# Fitting a nanobody to a muconolactone isomerase domain

A leucine on a target helix, surrounded by aromatic side chains of the starting nanobody, marked this site on a muconolactone isomerase domain-containing protein from Hymenobacter. Every structure and every verdict on binding here came from a computed prediction of the interface, with nothing measured.

Target sequence: MTLRLPEYFDEGFMALIPAHRTFVNQLMEEGAVEVYAISADRSRGWITMNGASSEEVRAVVELLPLYRYFRQVEIDELFLFDSTASRFPRISLN

Starting nanobody: QVQLVESGGRLVQTGGSLRLSCAASGDTFSIYNFGWFRQAPGKEREFVAAILRVGGIAYYADSVAGRFTISRDNAKNTVALQMNSLKPEDTAIYYCAAVTSPRTGIVRAYWGQGTQVTVSS

The predicted pose of the binder on its target:
Amino acid sequence: MTLRLPEYFDEGFMALIPAHRTFVNQLMEEGAVEVYAISADRSRGWITMNGASSEEVRAVVELLPLYRYFRQVEIDELFLFDSTASRFPRISLN
Amino acid sequence: QVQLVESGGRLVQTGGSLRLSCAASGDTFSIYNFGWFRQAPGKEREFVAAILRVGGIAYYADSVAGRFTISRDNAKNTVALQMNSLKPEDTAIYYCAAVTSPRTGIVRAYWGQGTQVTVSS
């Protein structure tokens, strides 16, 4: 998923940050989210998700507390995802 | 997989109150995050409210904040939406959704059949 954030973060946005962090952290601990990245200027974001279908991923995305502030949301199914985080210590071993 | 059945939708007058219920069965209730969504004719599905499995954190769309309250009852395996100060704009089919990933690390989502809420002027 790719997204844009608004230029200014109002009081409503700020009030939802704790709930948003809780939900994202939960999804990361479960392995459902592997990458959560925000650009240095905070104008763009990227989230990778493991979902059974794009419709199921869309449902989670729509439940994100900050989703209503996201602009230009694009959700793409990936043919290939490869990262050094996946190659490291996942020595989790098998 | 969880099965979700919404109930409580009906015709009410502007300013009235209504309580929707979502009964969850067929799986462990505590592994799910829940949400209410609504869809009016000719419009896209709209987020209404959510309640997380961790901490029971609840949050709402701006259009319903202060009027609607989501709750979950782990003993009864139900999610409720208390709707107060209803407006004609709240007229829609209301859907319960459940989202989980803790068993597999793969997001799954389940939807109920919906319940019709109609708010008359």

Numbering ran sequentially along each chain, not by an antibody scheme. The leucine was target L63, met by binder F37, F47, Y59 and V99. Each variant was built on and compared with the best design so far, called the parent sequence. All edits were in the binder.

## The rim around target E30 and the CDR2 face

G56D+P102R+R103Y was predicted to improve binding, and became the parent sequence. In CDR3, R102 lay against target E30 as the proline had, while positions 56 and 103 made no lasting contact before or after. Binder L52 and V54 also reached target T22, and binder V107 reached target M49. A positive charge beside the glutamate may have helped, but no edit was isolated.

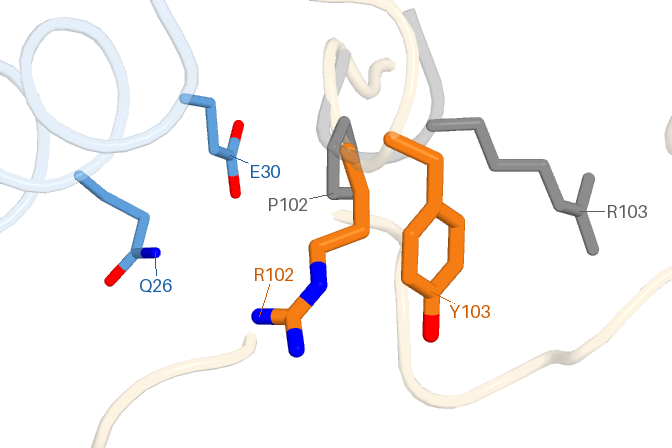
P102R and R103Y are shown near target Q26 and E30, with old side chains gray, new ones orange and target residues blue. The close-ups each come from a single predicted structure, whose polar contacts are dashed; the description keeps to bonds found in a majority of the models.

L52V+Y59I+R108K was predicted to impair binding severely. No reliable complex emerged. In the parent sequence, binder L52 rested on target T22 and F23, and binder R108 on target A52. Binder Y59 covered target L16, L63 and P65 and hydrogen-bonded to the L63 backbone, which an isoleucine side chain cannot do.

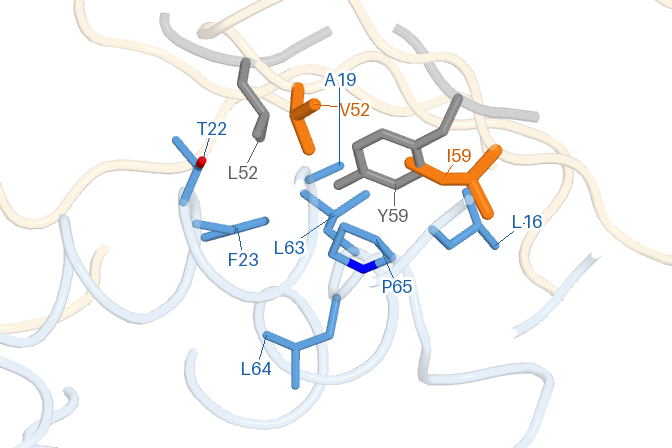
Y59I and L52V are shown with target T22, F23, L63 and P65.

For L52M+I57V+S101R, the prediction was greatly impaired binding. The nanobody could not be placed with confidence, leaving its new contacts unknown. The edits altered the CDR2 side chains lying on target A19, T22 and F23, and replaced a small CDR3 serine hydrogen-bonded to target E30.

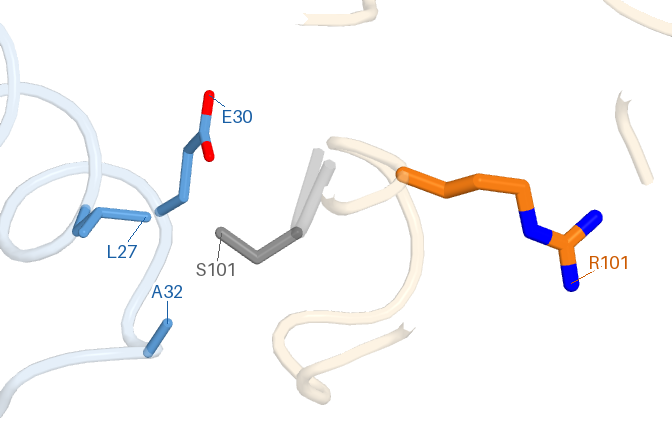
S101R, laid onto the parent sequence's pose, is shown near target L27, E30 and A32.

## CDR3 and the neighboring helices

V107I+A109V was predicted to improve binding, and both edits were carried forward. Binder I107 kept the backbone hydrogen bonds to target N50 and A52, and extended its packing from target M49 and V60 to A32 and N50. Binder V109 kept its backbone bond to target E56 and touched target A59, which binder W111 released. Slightly larger hydrophobic groups probably filled space without disturbing the backbone pairing.

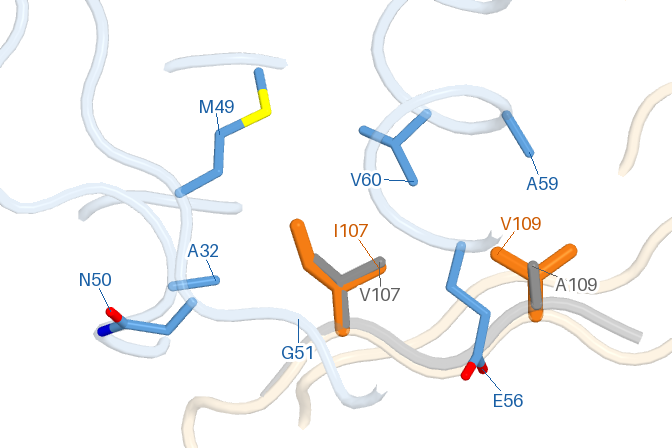
V107I and A109V are shown with target A32, M49, N50, E56, A59 and V60.

N33I+V109N impaired predicted binding. In CDR1, I33 retained target F23 and added Q26. Binder N109 gained a hydrogen bond to the target E56 backbone but lost target A59. Partly burying an amide may have cost more than that bond returned, although N33I could also have been responsible.

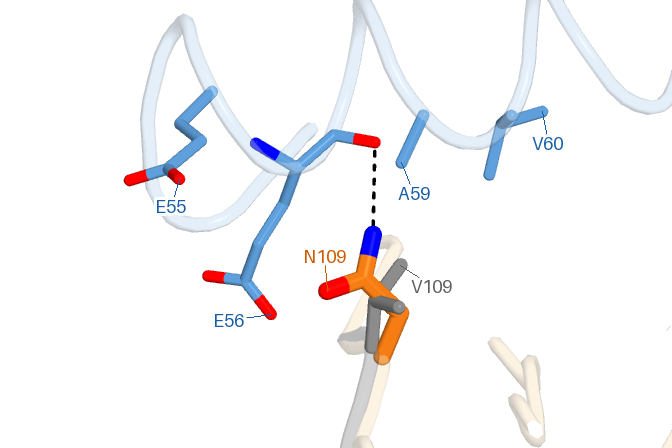
V109N is shown beside target E56, A59 and V60.

S101Y+G105L was predicted to impair binding sharply, and yielded no dependable model. Binder S101 had bonded to target E30, while G105 had only grazed target E30, G31, A32 and N50. This part of CDR3 may have lacked room for bulky replacements.

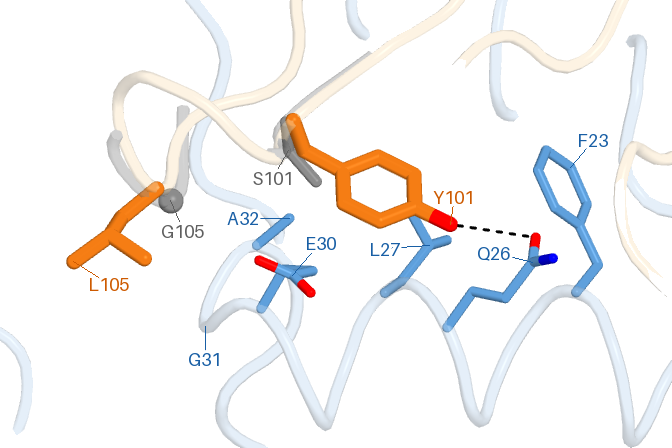
S101Y and G105L are shown with target F23, Q26, E30, G31 and A32.

## Around target F23 and L63

With G35M+A50F, predicted binding was heavily impaired. Both original residues had just brushed target L63; binder M35 now pressed on it, and F50 on target F23. Meanwhile, binder N33 lost target F23, and binder F37 and R45 lost their packing and salt bridge with target E62. Filling the center apparently displaced its surroundings.

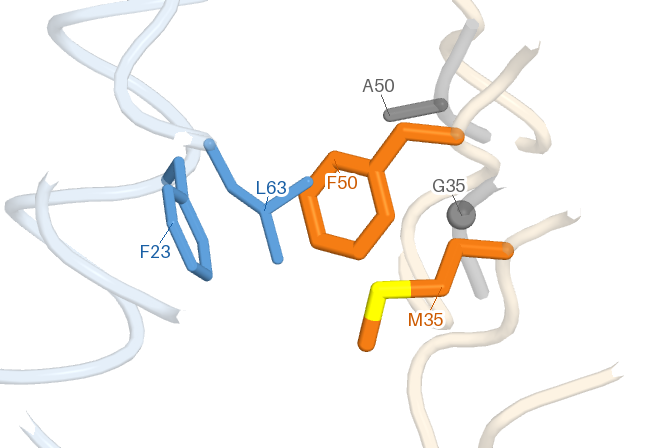
A50F and G35M are shown facing target F23 and L63.

L52Y+G105K was predicted to impair binding greatly. Binder Y52 left target T22, reached P65 and hydrogen-bonded to the L63 backbone, while binder K105 leaned on target G31. Binder Y59 lost its own bond to target L63, and Y60 its backbone bond to target R68, suggesting that the new tyrosine disturbed its neighbors.

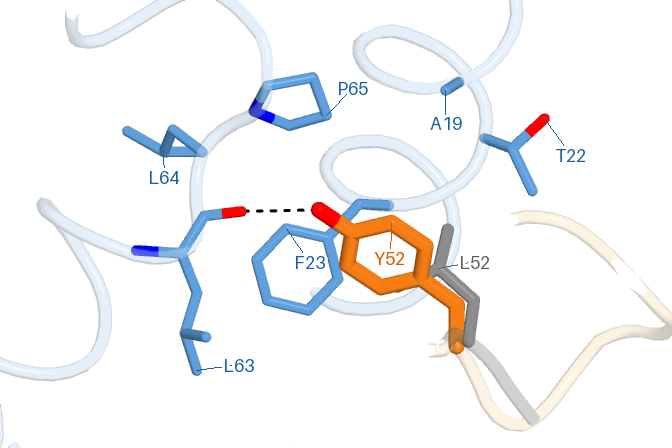
L52Y is shown among target T22, F23, L63 and P65.

R53S+V109A left predicted binding about the same, so the parent sequence stayed. Binder S53 hydrogen-bonded to target Q26, and the salt bridge with target E30 passed from binder R53 to R102, perhaps compensating. Binder A109 gave up target A59, hinting that this contact mattered little.

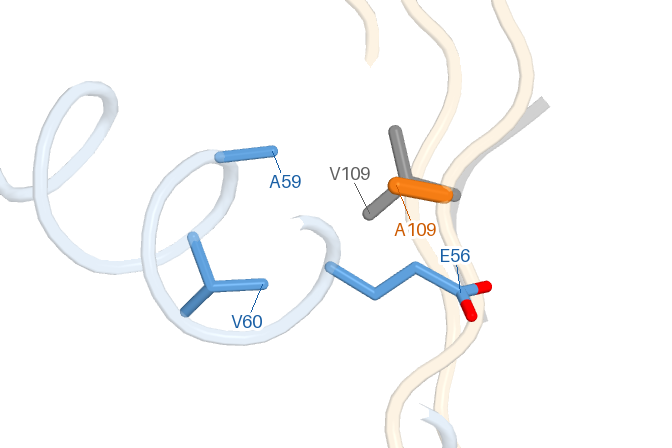
V109A is shown beside target E56, A59 and V60.

G35S+Y59W made essentially no difference to predicted binding and was not kept. Binder S35, like glycine, only skimmed target L63. Binder W59 preserved the bond to the target L63 backbone and added packing on target F23, although binder N33, V54 and V99 lost packing. An aromatic hydrogen-bond donor seemed to be what position 59 needed.

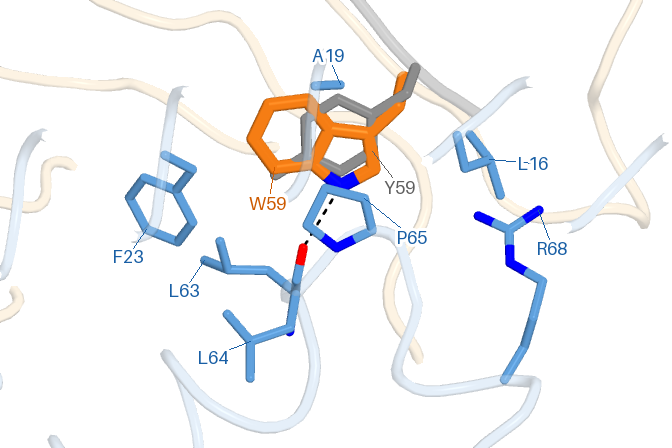
Y59W is shown with target F23, L63 and P65.

L52Y+S101L was predicted to impair binding severely. No trustworthy arrangement was found, so new contacts could not explain it. Leucine lacked the hydroxyl that binder S101 had offered target E30, and tyrosine added bulk beside target T22 and F23.

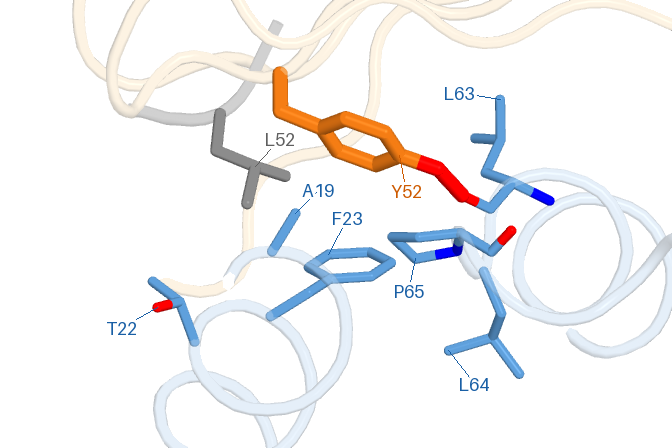
L52Y is shown near target A19, T22, F23 and L63.

## The target's G31 and G51 loops and the CDR2 face

A large impairment of binding was predicted for G35M+G105H+I106T. Binder H105 gained a hydrogen bond to the target E30 backbone, and T106 stayed on target G51 and A52. Binder M35 again pressed on target L63, and binder F37 and R45 again lost target E62. That repetition pointed to crowding by methionine, without proving it.

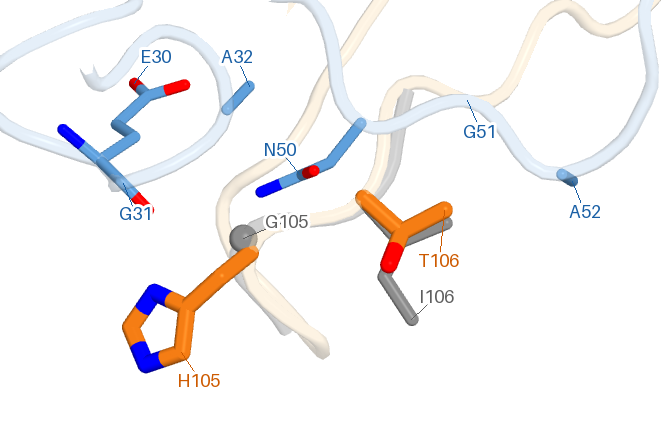
G105H and I106T are shown with target E30, G31, G51 and A52.

N33T+I106N was predicted to impair binding. Binder T33 still met target F23, but N106 held only target G51, losing A52. A new backbone bond between binder G105 and target A32 did not rescue the variant. Isoleucine plausibly suited the nonpolar glycine-alanine surface better than an amide did.

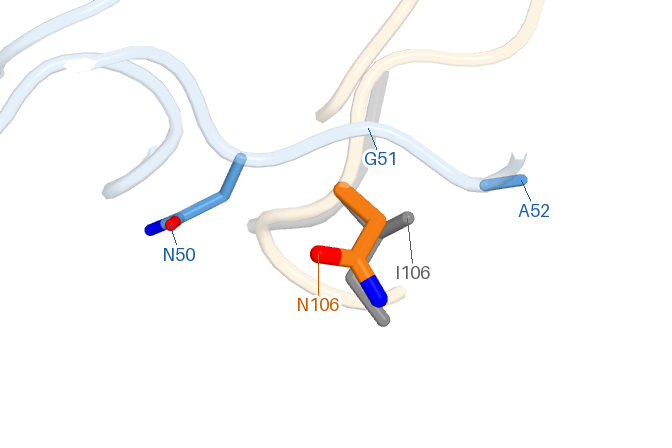
I106N is shown against target N50, G51 and A52.

L52Y+R108S strongly impaired predicted binding. Binder Y52 again traded target T22 for P65 and a bond to the L63 backbone. Binder I57 also lost target T22, and the short S108 scarcely reached target A52. The added hydrogen bond apparently could not make up for the lost packing.

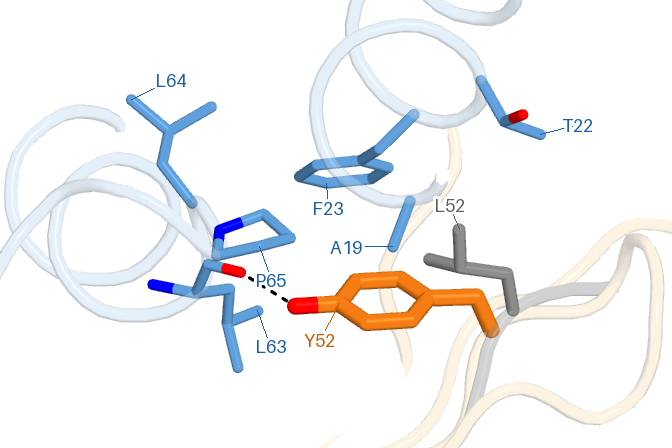
L52Y is shown beside target T22, F23, L63 and P65.

G105S+I107V was predicted to impair binding. Binder S105 bonded to the target E30 backbone, while V107 kept its backbone pairing but stopped packing on target A32 and N50. Losing either isoleucine's extra carbon or glycine's conformational freedom could have accounted for this.

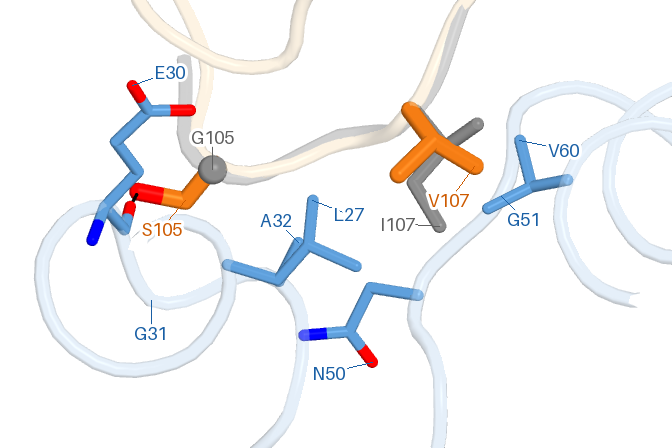
I107V and G105S are shown with target E30, G31, A32, N50 and V60.

With N33K+R53N+Y59I, binding was predicted to be greatly impaired. Binder K33 hydrogen-bonded to target Q26, and R102 took over the salt bridge to target E30 that N53 could not make. Binder I59 retained target P65 but lost both packing and hydrogen bonding with L63. Since an earlier variant had tolerated losing binder R53, the missing ring was a likelier cause, though K33 remained a suspect.

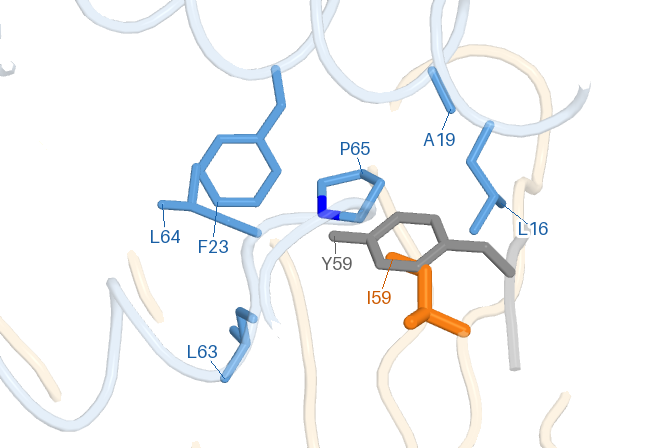
Y59I is shown near target F23, L63 and P65.

I57V+I106K+I107V impaired predicted binding. Binder V57 lost target T22, and binder K106 exchanged target A52 for N50. Binder V107 touched the target's own V57 but no longer packed on its A32 and N50. A new salt bridge from binder R108 to target E56 seemingly could not offset the reduced hydrophobic cover.

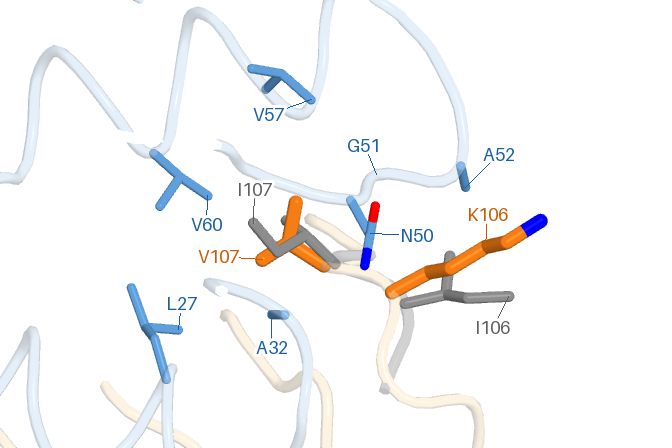
I107V and I106K are shown with target A32, N50, G51, A52, V57 and V60.

## The whole interface

The best design carried G56D+P102R+R103Y+V107I+A109V. Together these edits were predicted to improve binding greatly over the start, with a confidently modelled interface.

Best sequence: QVQLVESGGRLVQTGGSLRLSCAASGDTFSIYNFGWFRQAPGKEREFVAAILRVGDIAYYADSVAGRFTISRDNAKNTVALQMNSLKPEDTAIYYCAAVTSRYTGIIRVYWGQGTQVTVSS

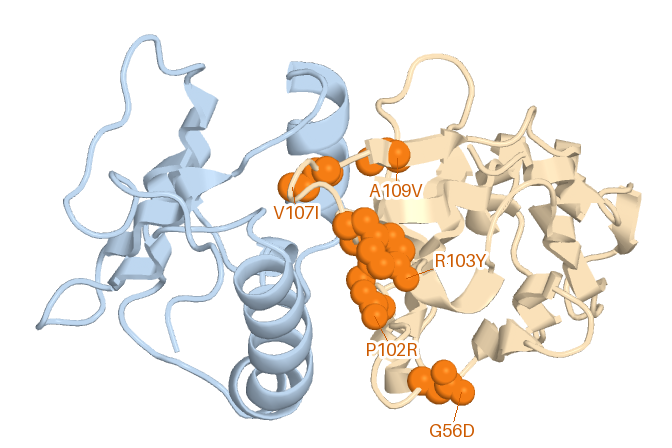
The whole complex is shown with the target pale blue, the binder pale orange and the side chains that differ from the start as orange spheres.

Because edits always came in groups, the preferences of single positions remained inferences. The predictions favored binder F37 and F47 around target L63, with tyrosine or tryptophan at 59 bonding to its backbone, and binder L52 and I57 along the helix bearing target T22. In CDR3 they favored isoleucines at 106 and 107, with the backbone of 107 paired to target N50 and A52. At the edges, they favored keeping binder S101 and an arginine near target E30, along with the salt bridges from binder R45 to target E62 and binder D62 to target R68.

The predictions disfavored variants with bulk at binder positions 35, 50 or 101, any tested replacement of L52 or G105, isoleucine at 59, or a polar residue at 106. Modest hydrophobic growth that preserved existing bonds fared better than new hydrogen bonds gained at the expense of packing.